The starting design is an antibody Fv that sits across loops and strands of a bacterial DUF4399 domain-containing protein, its target. All structures and binding effects described here are computed, and none has been measured.

Target sequence: MAACSGEPAARAVILQPADGDTLGTEVRVVLGAEGVEVVAADGQRVAGRGHHHLFIDTDPTPPGAPIPAGVPGIVHLGTGVGEWTASGLAPGEHRIIAVLAYGDHTPMEGVATDTVRVVVR

Starting design: VH: EVQLVESGAEVKKPGSSVKVSCKASGGSFSYYLYSWVRQAPGQGLEWMGGIIPITGKTNYAQKFQGRVTITADRSTSTVYMELSGLRSEDTAVYYCARLILGDSDDDEDLWGRGTLVTVSS VL: QSVLTQPPSASGTPGQRVTISCSGSSSNIGIYDVYWYQQLPGTAPKLLIYRNNNRPSGVPDRFSGSKSGTSASLAISGLRSEDEADYYCATWDRKTPTVVFGGGTKLTVL

This is the structural model for those sequences.
């Protein structure tokens, strides 16, 4: 058995919902991390430590720039929690992207994102 | 805690311009959306526009497009709003605000106390 | 142009429940969360309800919000004289694309 050399050692994980789920108007998002210790945002860039962000129906912020706050579709989980309940999503398809960022809110380089697509009824 | 402090009240003649400043203190500045909201006497709240300082990206309400310019100075943590071609109906209190319309578990809305701009002949 | 429609006034007596409506469209309330602001006379607005139905720390539980379709509602139970204020709904509108406020509702406590 050979390890895939292109597979990242560290990644964000969407534990719920599963890709393709059909959901009601309240969407509980449960997040995990592999190879990253999830901690509260502290303003610092520490290798291997970060916190969760969600991008709902919008593209992720590229590495090298802080993730903006106060913008629709961008969720900051700066206290280090791994859960978020989205309410008020319109019926139809939605894309949810999970991104881990350093304490200064910049996306962590070399840490893979995770994406699911769901249908809200 | 975190504060937004606008520049002082101004009296302006019709046809002139006004530039109001808003200094953010006690917290992160660069990645938040900062908004300008005005309220004419006895009237409701009217969003004028906003800026994300780290990117310089601005967004303006259509009513003010072409008359309003919003800028930011990250070195002084200050946002500016300039309104040109002033008319008597521009008499209002102008608020600087950091609105949490994107979701965050560790931040709150912030509003300045407002700056009265009076346009009179 | 007000994208969000609120009644211009509402009233109640102490102890009663009052509701304030906010009507929008599929380009705003239908797809984005609704926020409510309380504005006491002579002061800046204060966030009262966020993400449709959540209260910031320090907001009493007699204030509640809800959203259905393209409309939202703020409810105030156990009405008190200090609740006399202006109330605004706010959200994002995809079409303009801007933050939009409702026209405001002046609540009088009789």
């Amino acid at each position: 058995m050979a390890a895939c050399s292109g597979e990242p050692a560290a990644r964000a994980v969407i534990l719920q919902p599963a890709d393709g789920d059909t959901l009601g108007t309240e969407v509980r998002v449960v997040l995990g991390a592999e190879g990253v210790e999830v901690v509260a945002a502290d303003g610092q860039r520490v290798a291997g430590r970060g916190h969760h962000h969600l991008f709902i129906d919008t593209d992720p912020t590229p590495p090298g720039a802080p993730i903006p706050a106060g913008v629709p579709g961008i969720v900051h989980l700066g206290t280090g929690v791994g859960e978020w309940t989205a309410s008020g999503l319109a019926p139809g398809e939605h894309r949810i992207i999970a991104v881990l960022a350093y304490g200064d809110h910049t996306p962590m380089e070399g840490v893979a994102t995770d994406t699911v697509r769901v249908v809200v009824r | 805690e975190v504060q937004l402090v606008e520049s002082g009240a101004e009296v302006k003649k019709p046809g002139s311009s006004v530039k109001v400043s808003c200094k953010a203190s006690g917290g992160s500045f660069s990645y938040y959306l900062y908004s300008w909201v005005r309220q004419a006497p006895g009237q409701g709240l009217e969003w004028m526009g906003g800026i994300i300082p780290i990117t310089g990206k601005t967004n303006y309400a259509q009513k003010f497009q072409g008359r309003v310019t919003i800028t930011a100075d990250r070195s002084t943590s200050t946002v500016y709003m300039e309104l040109s071609g002033l008319r008597s109906e521009d008499t209002a209190v102008y608020y600087c605000a950091r609105l949490i319309l994107g979701d965050s578990d560790d931040d709150e809305d912030l509003w300045g106390r407002g700056t009265l701009v009076t346009v009179s002949s | 142009q007000s994208v969000l429609t609120q009644p211009p006034s509402a009233s109640g007596t102490p102890g009663q429940r009052v509701t304030i409506s906010c009507s929008g469209s599929s380009s705003n309330i239908g797809i984005y969360d609704v926020y409510w602001y309380q504005q006491l006379p002579g002061t800046a607005p204060k966030l009262l309800i966020y993400r449709n139905n959540n209260r910031p720390s320090g907001v009493p539980d007699r204030f509640s919000g809800s959203k259905s379709g393209t409309s939202a509602s703020l409810a105030i139970s156990g009405l008190r004289s200090e609740d006399e204020a202006d109330y605004y709904c706010a959200t994002w509108d995809r079409k303009t694309p801007t933050v939009v406020f409702g026209g405001g509702t002046k609540l009088t406590v009789l």

Residues are numbered sequentially along each chain, not by an antibody numbering scheme. Heavy-chain CDR-H1 and CDR-H2 cover the target loop from P66 to A69. CDR-H3 makes backbone hydrogen bonds with the target strand at I74 and H76, then follows the next loop to T79. The light chain meets target P72, W84, S87 and G88.

Q: What does heavy-chain L33→Y, in CDR-H1, do to the starting design?

A: Predicted binding is essentially unchanged. Leucine and tyrosine make the same backbone hydrogen bond with target A69, a bond that needs no particular side chain. Tyrosine also rests against target G70, with no evident benefit, and leucine stays.

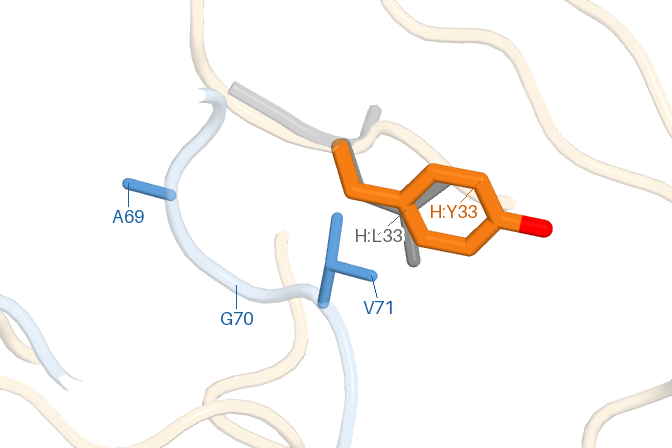
Heavy-chain L33→Y beside target A69, G70 and V71, with the old side chain gray, the new one orange and target residues blue, as in all the close-ups. Each close-up shows one of several predicted models, with close polar atoms joined by dashes; the text follows the consensus of the predictions, so the two can differ.

Q: How does heavy-chain D106→I, in CDR-H3, fare?

A: Predicted affinity is lower. Aspartate lies against target G78, whereas the model cannot confidently place the isoleucine variant, leaving no new contacts to compare. A branched, oily side chain may suit this spot less well than a small charged one. D106 is retained.

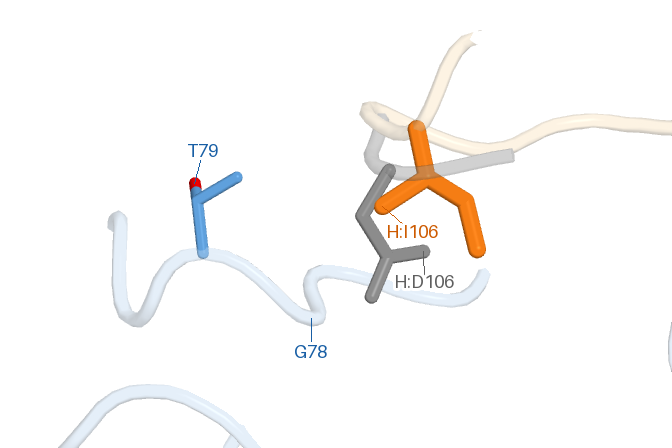
Heavy-chain D106→I with target G78 and T79.

Q: What follows from pairing heavy-chain I52→L, in CDR-H2, with L101→F, in CDR-H3?

A: The pair leaves predicted binding about where it was. Either isomer at heavy-chain 52 sits against target P68, and either residue at 101 only grazes target G70. Elsewhere, heavy-chain Y31 loses touch with target H76, and heavy-chain D103 with target V75 and W84. The effects of the two substitutions cannot be separated here, and neither is adopted.

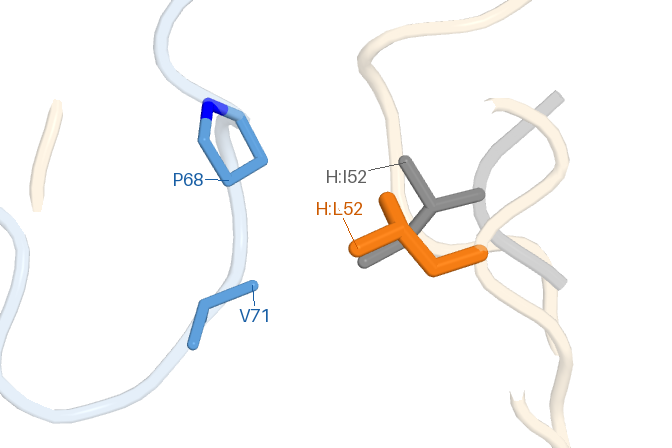
Heavy-chain I52→L with target P68 and V71.

Q: What happens with heavy-chain Y31→M, in CDR-H1?

A: The design becomes a better predicted binder. Tyrosine contacts target P66, P68, A69, H76 and H105, and hydrogen-bonds to H105. Methionine keeps only the packing with P66 and H105 and the backbone hydrogen bond with A69, while light-chain W92 gains contact with target V71.

A slimmer, flexible side chain may let the surrounding loops settle more comfortably, though that is an inference. This variant is now the best design so far.

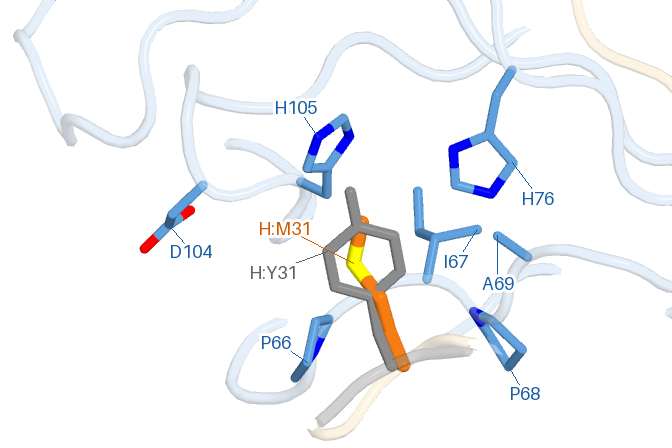
Heavy-chain Y31→M among target P66, I67, P68, A69, H76, D104 and H105.

Q: With heavy-chain M31 in place, what comes of heavy-chain T55→Y, in CDR-H2, together with D103→E, in CDR-H3?

A: Predicted affinity is higher. Threonine has no lasting contact with the target, but tyrosine reaches the backbone of target P66 with a hydrogen bond and lies against P68. Aromatic rings often pair well with proline.

Glutamate keeps the backbone hydrogen bond with target H76 and the contact with V75, but gives up aspartate's hydrogen bond to the G73 backbone and its contact with W84. Heavy-chain L33 also parts from target G70, and light-chain W92 from target V71. The tyrosine offers a tempting explanation, but neither substitution is tested alone, so they share the credit. Both are carried forward.

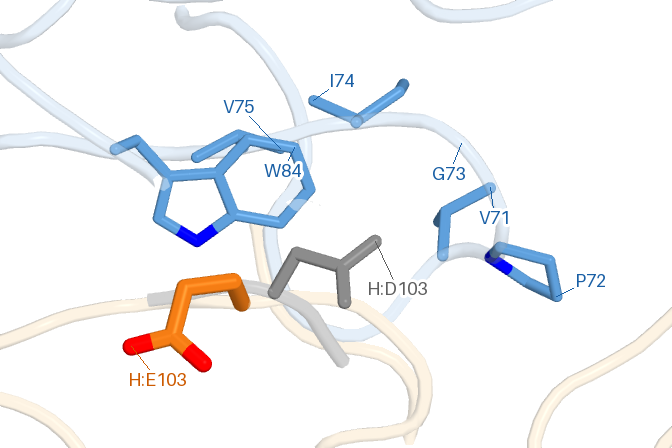
Heavy-chain D103→E with target V71, P72, G73, I74, V75 and W84.

Q: What does heavy-chain L101→F do by itself on this background?

A: Predicted binding is improved. Leucine here leans on target P72, whereas phenylalanine merely brushes G70, and heavy-chain L33 regains its contact with target G70. These contacts do not clearly explain the gain, although the ring might help shape CDR-H3.

The earlier pairing with heavy-chain I52→L was neutral, so either that partner masked the benefit or the intervening substitutions matter. F101 joins the best design so far.

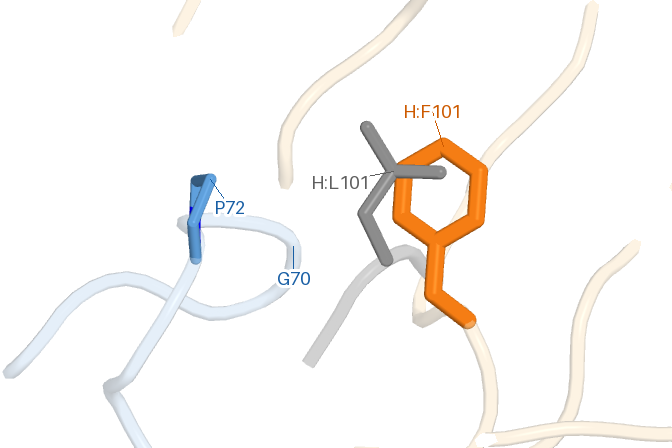
Heavy-chain L101→F near target G70 and P72.

Q: What is the effect of heavy-chain Y32→F, in CDR-H1?

A: Predicted affinity holds about level. Both rings rest on target A69, which suggests that the tyrosine hydroxyl contributes little. Y32 stays.

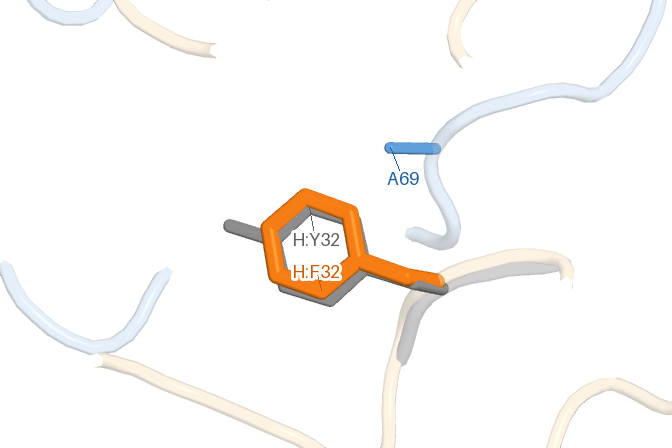
Heavy-chain Y32→F beside target A69.

Q: How does the design respond to light-chain K95→S, in CDR-L3?

A: It is about as likely to bind as before, by the model. Neither lysine nor serine makes a persistent contact with the target, so removing the charge appears to matter little. The substitution is not kept.

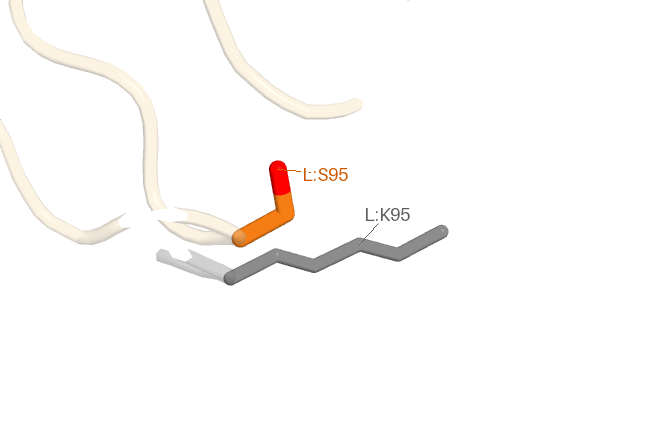
Light-chain K95→S, with no target residue near enough to draw.

Q: What about light-chain D33→N, in CDR-L1?

A: There is no clear change in predicted binding. The acid and its neutral amide both just skim target S87 and G88, so the charge seems unimportant at this edge of the interface. Heavy-chain D106 picks up a contact with target T79, but the best design so far remains the same.

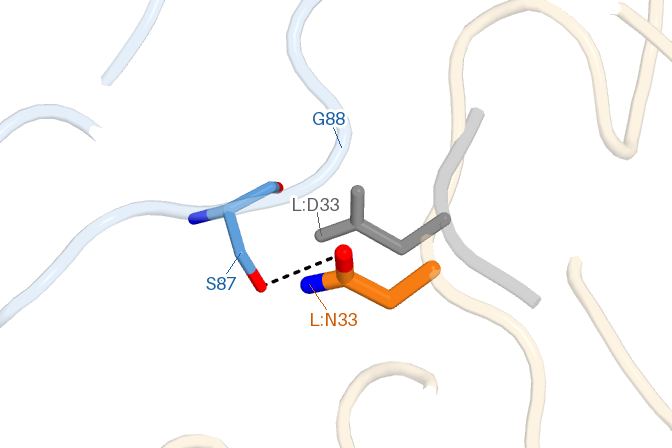
Light-chain D33→N near target S87 and G88.

Q: Where does heavy-chain I100→E, in CDR-H3, lead?

A: It gives a poorer predicted binder. Isoleucine lightly touches target A69 and G70, and glutamate only G70. Nearby, heavy-chain G102 gains a backbone hydrogen bond with target G70, and heavy-chain E103 gains one with target I74 along with packing against V75. Heavy-chain D106 loses its contact with target G78.

The new bonds do not make up for whatever is lost. One plausible cost is placing a charge beside small nonpolar residues that offer it no charged partner. I100 is retained.

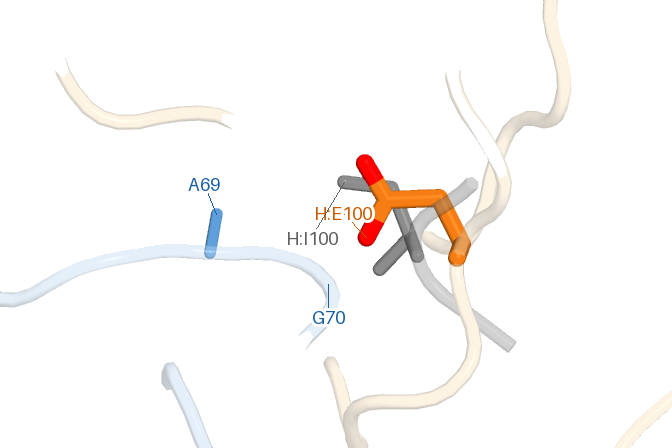
Heavy-chain I100→E with target A69 and G70.

Q: And if heavy-chain I54→V, in CDR-H2, accompanies I100→E?

A: Predicted binding is reduced. Isoleucine at heavy-chain 54 sits against target P66, while the shorter valine only just reaches A65 and P66. E100 again trades light contact with target A69 and G70 for G70 alone, with the same gains and loss along CDR-H3, and heavy-chain L33 also leaves target G70.

Because I100→E is unfavorable alone, this step cannot show whether valine carries a cost of its own. Neither substitution is kept.

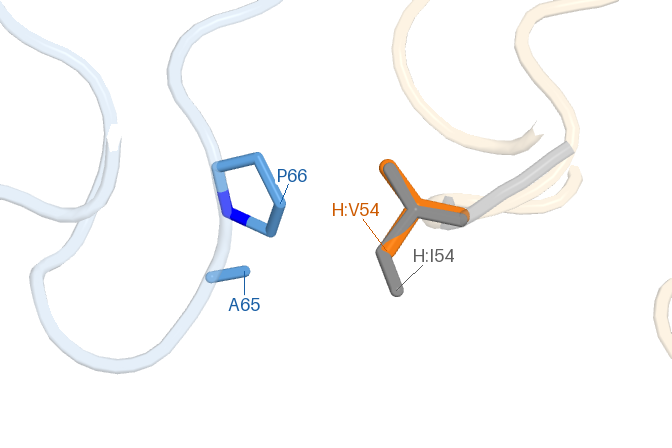
Heavy-chain I54→V beside target A65 and P66.

Q: How does heavy-chain I100→L compare with the best design so far?

A: The two are roughly equal in predicted affinity. Leucine settles against target A69, where isoleucine only brushes A69 and G70. Taken with the glutamate result, this suggests that nonpolar character matters more here than exact branching. Isoleucine stays.

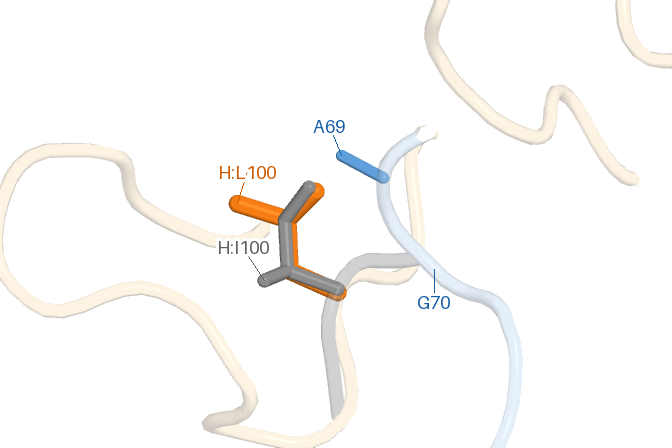
Heavy-chain I100→L with target A69 and G70.

Q: What results from heavy-chain D105→Y, in CDR-H3?

A: Predicted affinity is far lower. Aspartate makes a backbone hydrogen bond with target H76, nestles against L77 and T79, and hydrogen-bonds to the backbone of G78 and T79 and to the T79 side chain. Tyrosine keeps the H76 bond and contacts L77 and V81, but loses the bonds to G78 and T79. Heavy-chain L33 also loses contact with target G70.

A short carboxylate is well suited to accepting hydrogen bonds from a loop's backbone amides and a threonine hydroxyl, and a bulky ring probably cannot take over that role. D105 remains.

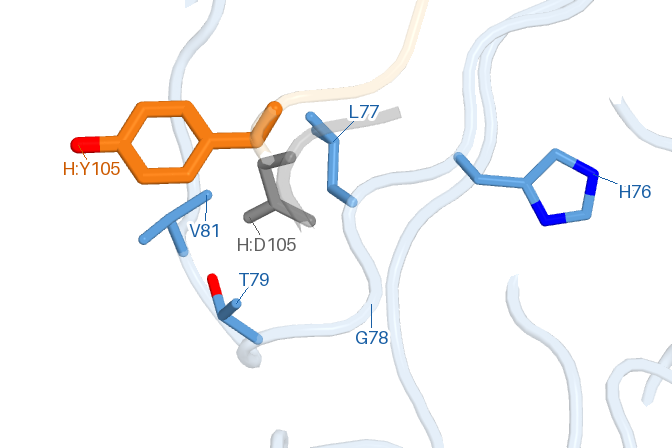
Heavy-chain D105→Y with target H76, L77, G78, T79 and V81.

Q: What does light-chain R94→Y, in CDR-L3, bring?

A: By the model, the design is less likely to bind. Neither residue holds a contact with the target, and the only contact change is a gain, between heavy-chain D106 and target T79. The contacts do not explain this result, and R94 is kept.

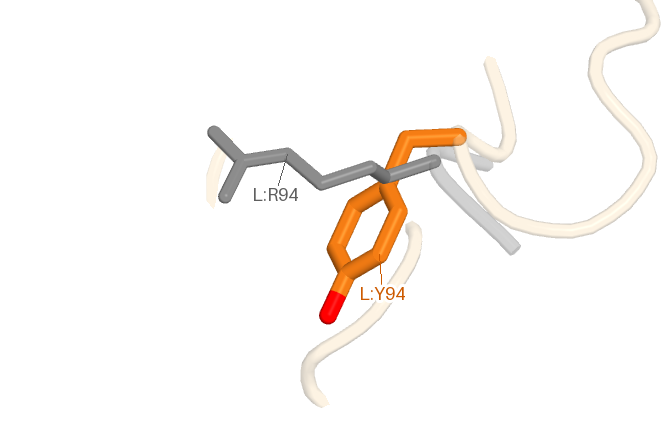
Light-chain R94→Y, with no target residue within drawing range.

Q: What happens when heavy-chain Y32→F is combined with heavy-chain D105→K?

A: The variant is a much poorer predicted binder. Phenylalanine rests on target A69 just as tyrosine does, but lysine retains none of aspartate's contacts with target H76 through T79. Heavy-chain E103 also loses its backbone bond with target H76, heavy-chain D106 its contact with target G78, and heavy-chain L33 its contact with target G70. Only heavy-chain F101 gains, touching target P72.

Since Y32→F alone is neutral on this background, lysine is the likely cause. Like tyrosine, it presumably cannot reproduce the compact carboxylate's hydrogen bonds. Neither substitution is adopted.

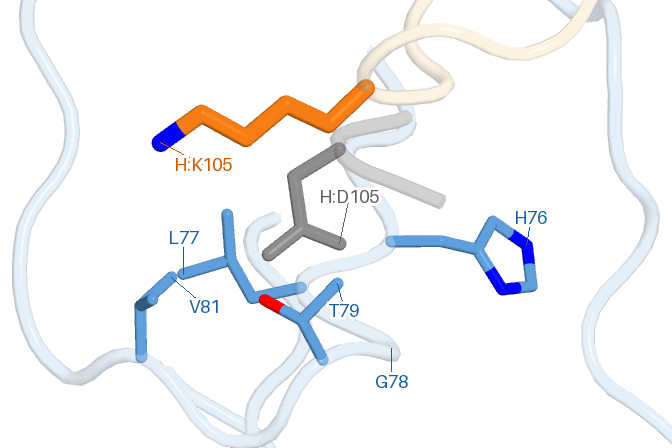
Heavy-chain D105→K with target H76, L77, G78, T79 and V81.

The best design overall carries heavy-chain Y31→M, T55→Y, L101→F and D103→E, with the original light chain. Its predicted affinity is much higher than that of the starting design, and its interface is modelled with confidence.

Final design: VH: EVQLVESGAEVKKPGSSVKVSCKASGGSFSMYLYSWVRQAPGQGLEWMGGIIPIYGKTNYAQKFQGRVTITADRSTSTVYMELSGLRSEDTAVYYCARLIFGESDDDEDLWGRGTLVTVSS VL: QSVLTQPPSASGTPGQRVTISCSGSSSNIGIYDVYWYQQLPGTAPKLLIYRNNNRPSGVPDRFSGSKSGTSASLAISGLRSEDEADYYCATWDRKTPTVVFGGGTKLTVL

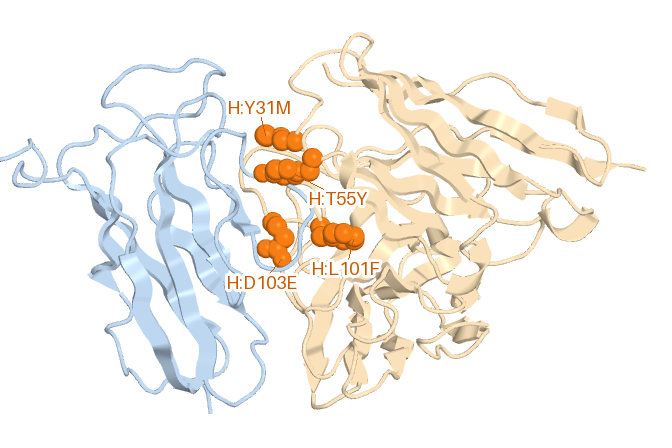
The whole final complex, with the target pale blue, the binder pale orange and side chains that differ from the start shown as orange spheres.

For this target, the predictions favor aspartate at heavy-chain 105, hydrogen-bonded to the G78–T79 loop, with the CDR-H3 backbone paired to target H76. Over target P66 to G70, they favor largely nonpolar and aromatic side chains: methionine at heavy-chain 31, tyrosine or phenylalanine at 32, and isoleucine or leucine at 100, alongside the original L33, I52 and I54. Heavy-chain Y55 and E103 are favored as a pair, and F101 in their company.

The light chain completes the modelled interface through positions that no step varies: W92 against target P72, R51 against target W84 and the T85 backbone, N53 and N54 hydrogen-bonded to target S87, and K67 to the target G88 backbone.

The predictions weigh most heavily against tyrosine or lysine at heavy-chain 105. They also disfavor glutamate at heavy-chain 100, isoleucine at heavy-chain 106 and tyrosine at light-chain 94, and they do not reward extra contacts for their own sake.